Client: An exposed leucine sits on a strand in the middle of this site on the ferrous iron transporter FeoA-like domain-containing protein from Paenibacillus. What does a minibinder need to fit around it?

The target is: MHPCRCCLLGLKPGTPCAITQIGNMDPILKRRLADLGIREGSRVVVKRYCLWGGPVTLEYAGQLLGIRQKEAAHIEVAVS

The starting binder is: SPKKEERRDLLLFLKEIFSDAIKNKEKKPRKVRFIGKNGKKKVFWRGTLFPKDGKVIIKVKNKGKKETFAYSQ

Computed backbone of the complex, before any changes:
Amino acid sequence: MHPCRCCLLGLKPGTPCAITQIGNMDPILKRRLADLGIREGSRVVVKRYCLWGGPVTLEYAGQLLGIRQKEAAHIEVAVS
Amino acid sequence: SPKKEERRDLLLFLKEIFSDAIKNKEKKPRKVRFIGKNGKKKVFWRGTLFPKDGKVIIKVKNKGKKETFAYSQ
């Protein structure tokens, strides 16, 4: 199966994926993600989207990460 | 205001993870992070969810203070 490149925010909750690009996100936020171990190749799951356009919740290595959709929009993924 | 929007988003995130923890009957502590940008200001929150105690202890990166959020139904 070929990896499907798509935006993280387009995934159905519960879909495992791997980050392919973080894109044009604020460099400081990119560094913070990297400090958490989240970079290209990291496997994540979207747990849910908050109502009314609130933050998206990701699961990574058993940890929960809330990130605003504006920032998460820069994250591209591959579903496998 | 930008600060009120940031706190609203944080509280929504916390309510969501508490709701999930209750629904899934989670008992073990989990690391939680919230990363955002409010205008030019970067906001970084980190903490631990304690499902059995119904609380999250958050350390505010920019202020060095700890906050405890208790979830109640």

Consultant: The structures are computed, and every verdict on binding is a prediction drawn from the modelled interface rather than a measurement. The binder's first strand pairs with the target strand carrying that leucine, L64, flanked by the binder's helix and second strand. Each mutant is compared with the baseline, the best design so far.

Client: In the binder's helix, E16 forms a salt bridge with target R48 and touches target C50. What does E16N do?

Consultant: The modelled interface improves, and E16N enters the baseline. N16 still lies against target R48, but without the salt bridge, so its contacts do not readily explain the gain.

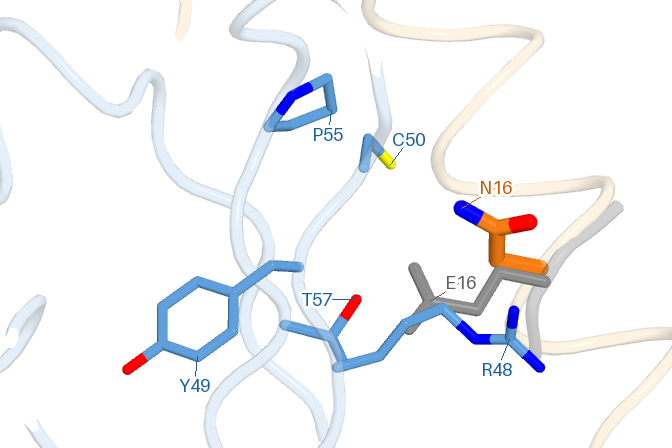
E16N, with the old side chain gray, the new one orange, and target residues including R48 and C50 blue. Only one of the repeated predictions is pictured each time, with dashes for its possible hydrogen bonds; the description keeps to bonds found in a majority of the models.

Client: Binder R33, on the first strand, touches target L36 and makes backbone hydrogen bonds to target L64 and G66. How about R33L?

Consultant: Little changes, and the baseline stays. The leucine meets target L36 and L65 and keeps the backbone bonds, which probably matter more here than the charge.

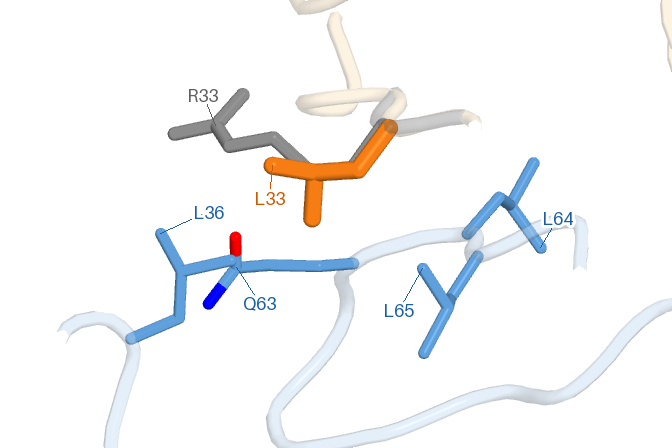
R33L beside target L36, Q63, L64 and L65.

Client: K42S replaces a second-strand lysine that pairs with target D26 and rests against target I28. What follows?

Consultant: An improvement in the modelled interface, so K42S is carried forward. The serine hydrogen-bonds to target R32. Removing a long, positive side chain near that arginine may be what helps.

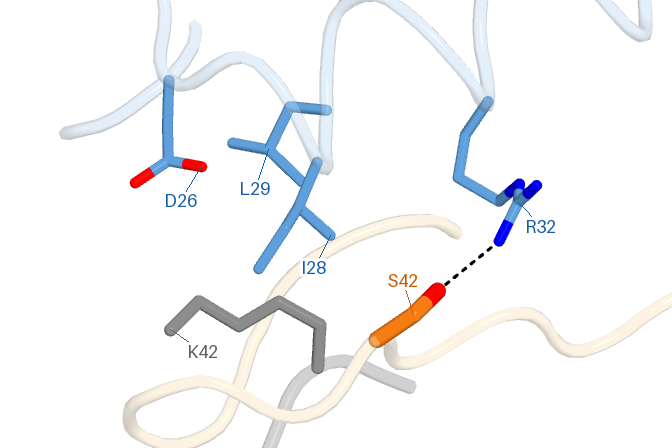
K42S among target D26, I28, L29 and R32.

Client: On the binder's first strand, R30 makes a salt bridge to target E59, hydrogen-bonds to the target's G62 backbone and touches its L64. What happens with R30P?

Consultant: The modelled interface deteriorates sharply. Of those contacts, proline keeps only L64, and a new hydrogen bond from binder R33 to target Q63 does not compensate. Losing the arginine's polar links is a likely cause, and proline also fits poorly in strands.

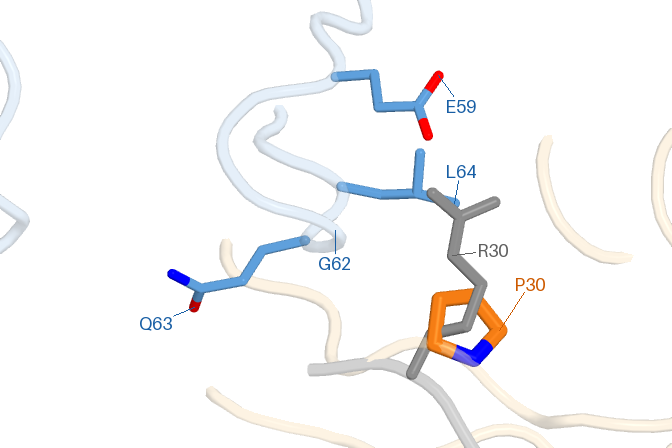
R30P near target E59, G62 and L64.

Client: And L12W/R30L/K31F? Besides that arginine, it changes helix residue L12, which grazes target P55, and strand residue K31, which touches target Q63 and pairs with the target's L64 backbone.

Consultant: Here too the modelled interface deteriorates greatly. W12 reaches target C50, F31 keeps the lysine's contacts, and L30 retains only target L64. No edit is isolated, but the loss of R30, shared with the previous mutant, is the natural suspect.

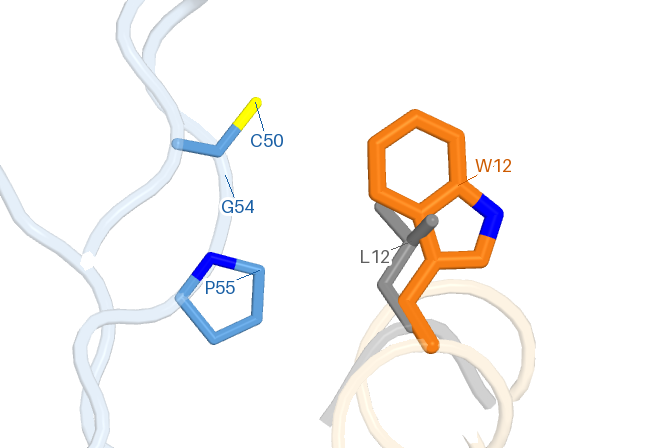
The L12W edit beside target C50, G54 and P55.

Client: Binder V32 leans on target L64 from the first strand. Does V32L matter?

Consultant: The modelled interface holds level, so valine stays. Leucine touches the same residue, suggesting that either aliphatic side chain covers it adequately.

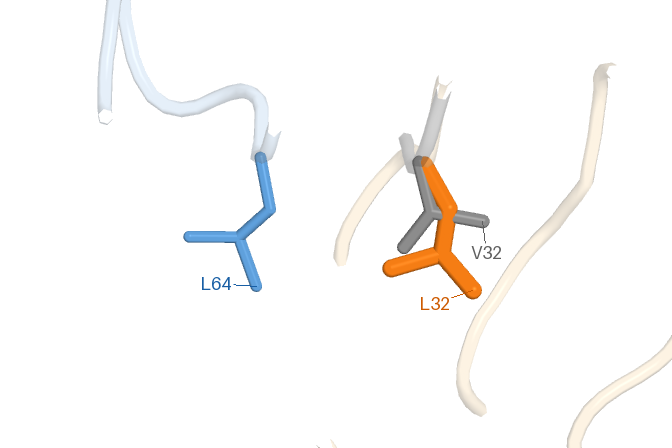
V32L against target L64.

Client: Further along, binder I35 contacts target R32, L33, L65 and I67, with a backbone bond to target G66. What of I35F?

Consultant: It comes out about even and is not kept. The ring adds target L29 and L36, while binder F44 loses its contact with that L36. This hydrophobic patch seems to accept more bulk without rewarding it.

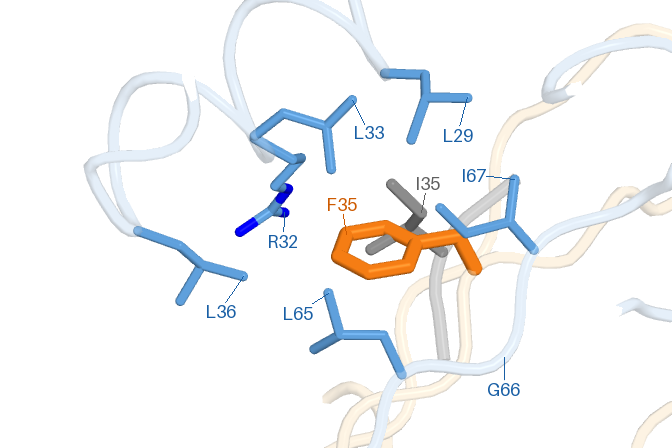
I35F among target L29, L33, L36, L65 and I67.

Client: Its neighbour F34 lies over target P55 and G66. How does F34Q fare?

Consultant: Much like the baseline, which stands. Glutamine keeps target G66 and gives up P55, so the ring appears dispensable when changed alone.

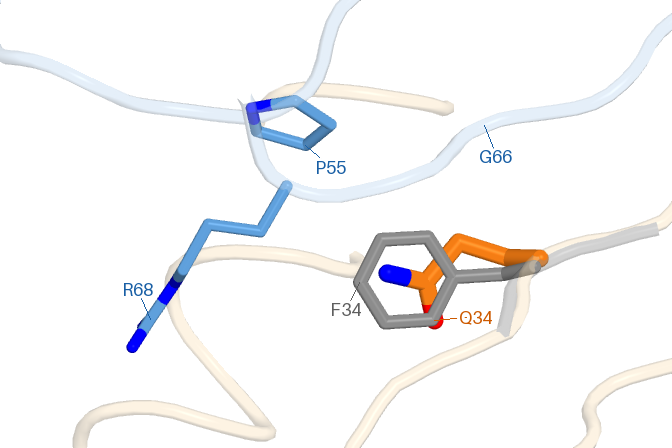
F34Q near target P55, G66 and R68.

Client: F13W/N16Y/D20W alters the helix. F13 touches target T57, L65 and G66, N16 touches target R48, and D20 forms a salt bridge with that arginine. What is predicted?

Consultant: The modelled interface deteriorates. W13 hydrogen-bonds to target T57 and meets P55, L65 and G66; Y16 lies against target R48 and C50; W20 trades the salt bridge for target K47 and L64. Several large rings together may crowd this face of the helix.

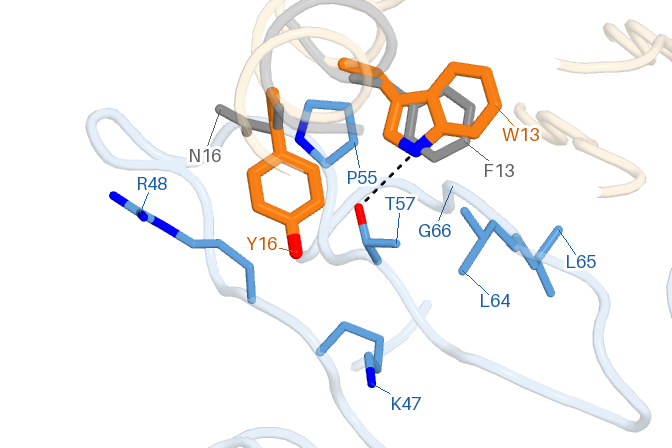
F13W and N16Y facing target R48, P55, T57 and L65.

Client: Back on the first strand, binder R33 sits against target L36 and L65. What does R33Q bring?

Consultant: No appreciable change, and it is not adopted. Glutamine keeps target L36 and hydrogen-bonds to target Q63. As with leucine, the backbone pairing survives, which may explain the tolerance.

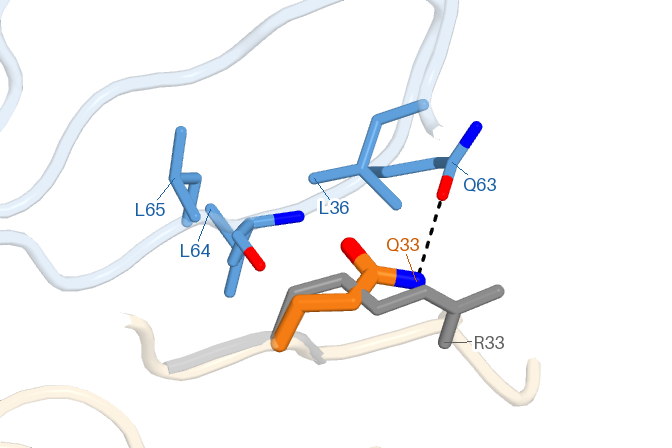
R33Q beside target L36, Q63 and L65.

Client: L12F/F13Q/D20Q changes the helix where it skims target P55, covers target T57, L65 and G66, and pairs with target R48. What then?

Consultant: The deterioration in the modelled interface is large. This mutant cannot be placed reliably on the target, so its contacts are unknown. Swapping F13's ring for a polar amide plausibly removes important packing, though the other edits may contribute.

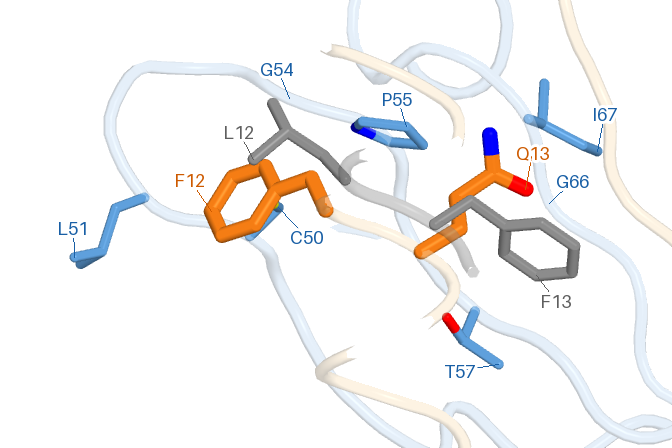
F13Q and L12F laid onto the earlier design's pose, near target C50, P55, T57 and G66.

Client: Consider I17V/R33F/N38Y. Helix residue I17 touches target L64, R33 touches target L36 and L65, and N38, on the first strand, has no consistent partner.

Consultant: With these the modelled interface improves, and all three join the baseline. V17 keeps target L64, F33 lies against target L36 and Q63 with its backbone bonds intact, and Y38 meets target R68. New hydrogen bonds also link the backbones of binder I35 and K37 to target R68 and E71 respectively, and binder S42 to target D26. Longer strand pairing may underlie the gain, but no single edit can be credited.

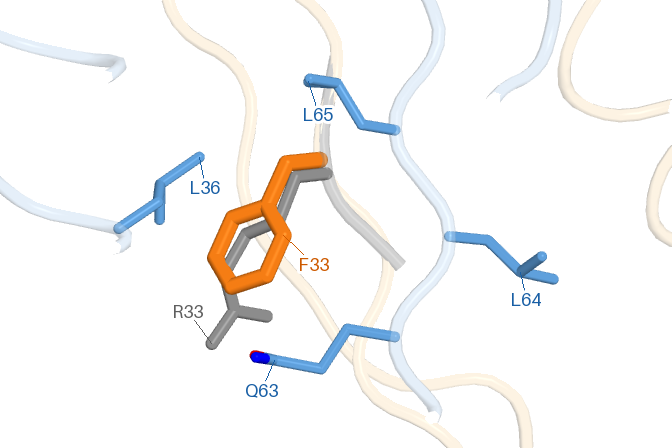
The R33F edit beside target L36, Q63, L64 and L65.

Client: In this baseline, helix residue E5 forms a salt bridge with target R68. What does E5A do?

Consultant: The modelled interface is essentially unchanged, and E5 stays. Alanine hardly reaches the arginine, but binder D9 also pairs with it and may suffice.

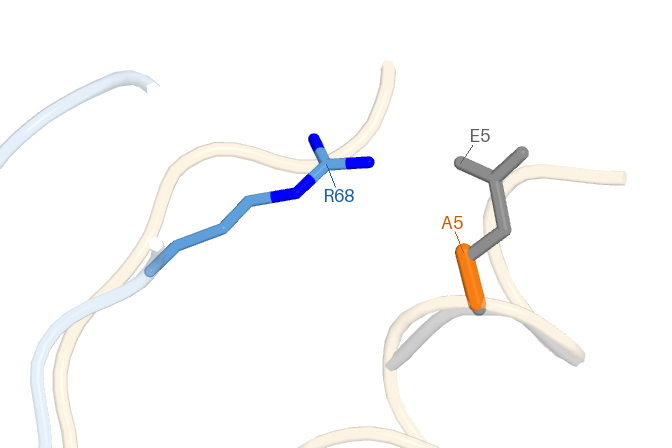
E5A near target R68.

Client: What about E5S/F13Y/Y38F? E5 and Y38 both engage target R68, while F13 covers target T57, L65 and G66.

Consultant: It roughly ties with the baseline and does not replace it. S5 loses contact, F38 still meets target R68, and Y13 keeps the ring's contacts while hydrogen-bonding to the target backbone at L64 and G66. The rings seem to matter more than their hydroxyls, although opposing effects could cancel.

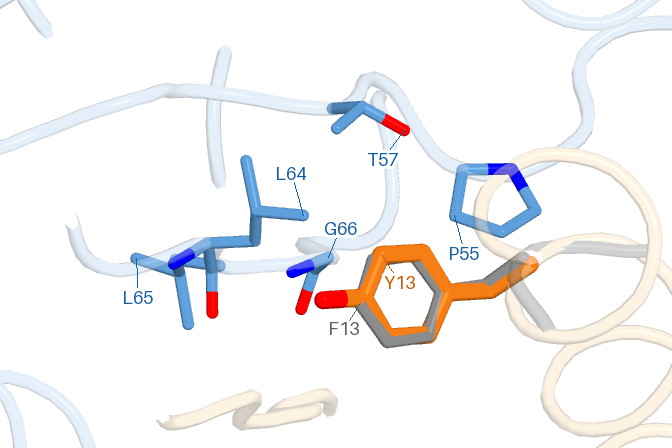
The F13Y edit facing target T57, L64, L65 and G66.

Client: And E5N, at that same salt bridge to target R68?

Consultant: The modelled interface neither improves nor deteriorates appreciably. Asparagine only brushes the arginine, again suggesting that this bridge is optional.

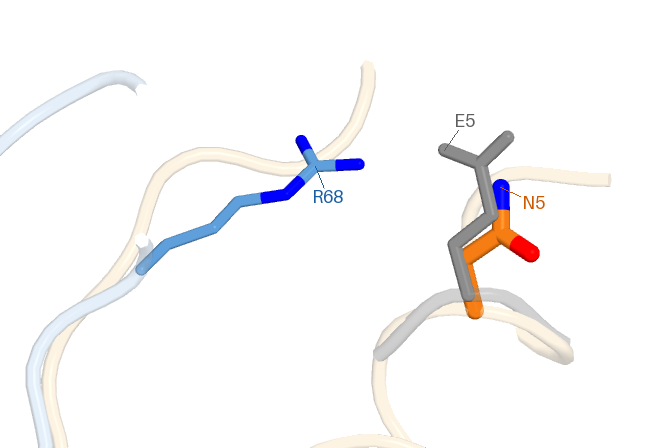
E5N near target R68.

Client: Binder S42 now hydrogen-bonds to target D26 and touches target I28 and L29. How does S42P compare?

Consultant: About equally, so serine remains. Proline keeps both nonpolar contacts without the hydrogen bond. That fits the idea that a compact, uncharged residue matters more here than any particular bond.

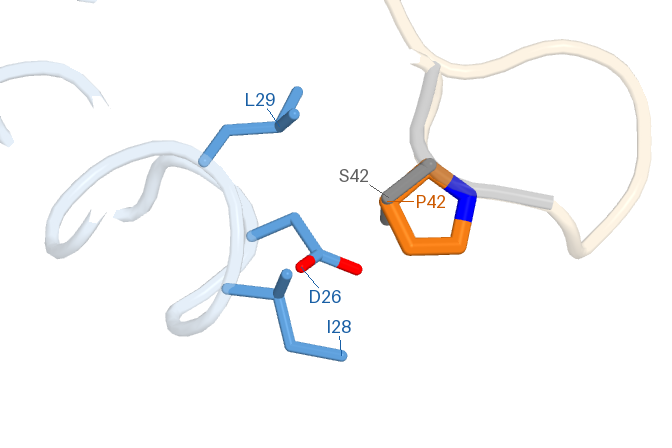
S42P beside target D26, I28 and L29.

Client: Take D20K/F34D/I35G. D20 pairs with target R48, F34 covers target P55 and G66, and I35 sits among target L29, L33, L65 and I67.

Consultant: The modelled interface deteriorates severely, leaving no dependable arrangement from which to read contacts. Glycine would leave the hydrophobic patch bare and loosen the strand, aspartate would put charge on a nonpolar surface, and lysine could repel target R48. Any of these might contribute.

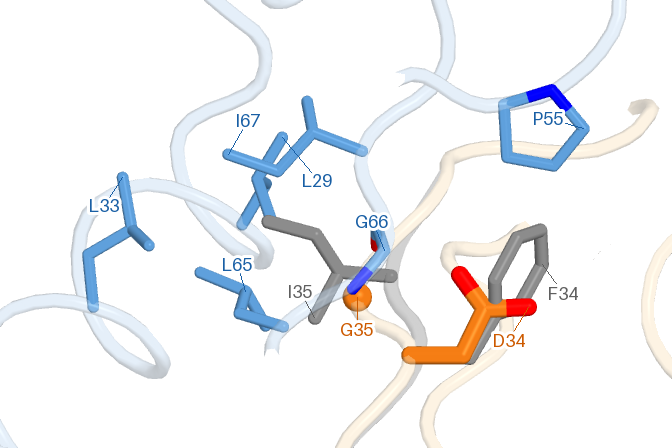
I35G and F34D with target L29, L33, P55, L65 and I67.

Client: What does D20W do alone, in place of the helix's salt bridge to target R48?

Consultant: It leaves the modelled interface about where it is, and is not kept. Tryptophan meets target K47 and L64, perhaps offsetting the lost bridge. Binder N16 gains a hydrogen bond to target T57, while binder F13 loses that threonine and binder R30 loses target L64. So D20W by itself seems not to explain the decline of F13W/N16Y/D20W, although the baseline differs.

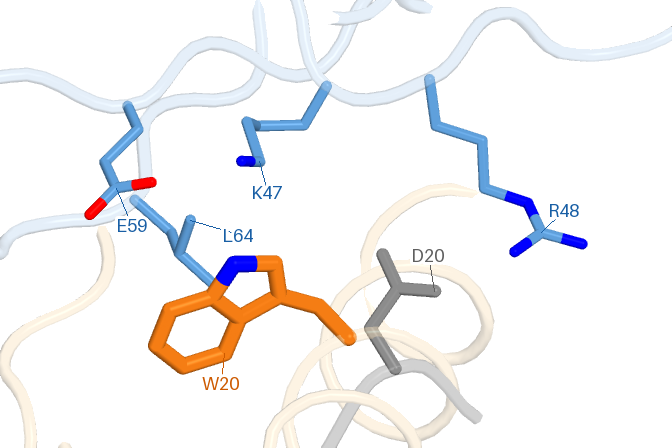
D20W among target K47, R48, E59 and L64.

Client: Which design ranks best overall?

Consultant: The one carrying E16N/I17V/R33F/N38Y/K42S. Its interface is confidently predicted and ranks far above that of the start.

Its sequence is: SPKKEERRDLLLFLKNVFSDAIKNKEKKPRKVFFIGKYGKKSVFWRGTLFPKDGKVIIKVKNKGKKETFAYSQ

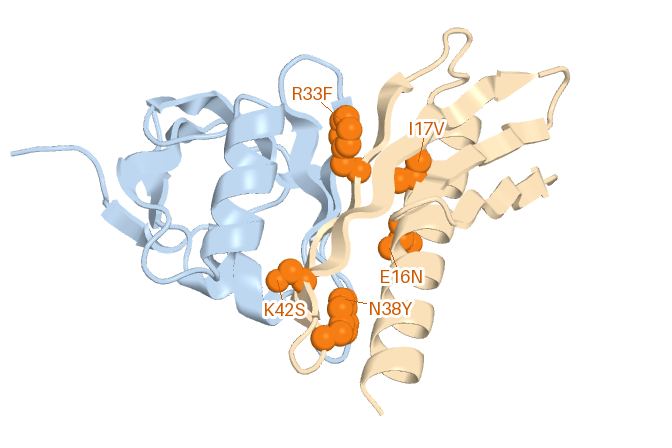
The whole final complex, with the target pale blue, the binder pale orange, and side chains that differ from the start as orange spheres.

Client: So what does this target want from a binder?

Consultant: The predictions favor a strand whose backbone, at binder positions 31, 33 and 35, pairs with target L64, G66 and R68. They favor arginine at 30, reaching target E59 and G62, and a substantial hydrophobic residue at 35, isoleucine or phenylalanine, against target L29, L33, L65 and I67. From the helix, phenylalanine or tyrosine at 13 covers target T57, L65 and G66. The case for needing 13 and 35 rests on combined edits.

Around that core, they prefer asparagine to glutamate at binder position 16, a compact neutral residue at 42, and V17, F33 and Y38 as a set. Binder positions 5, 20, 32 and 34 tolerate the single edits tried. They disfavor replacing R30, loading the helix with several large rings at once, and combinations that strip the hydrophobic side chains from 13, or from 34 and 35.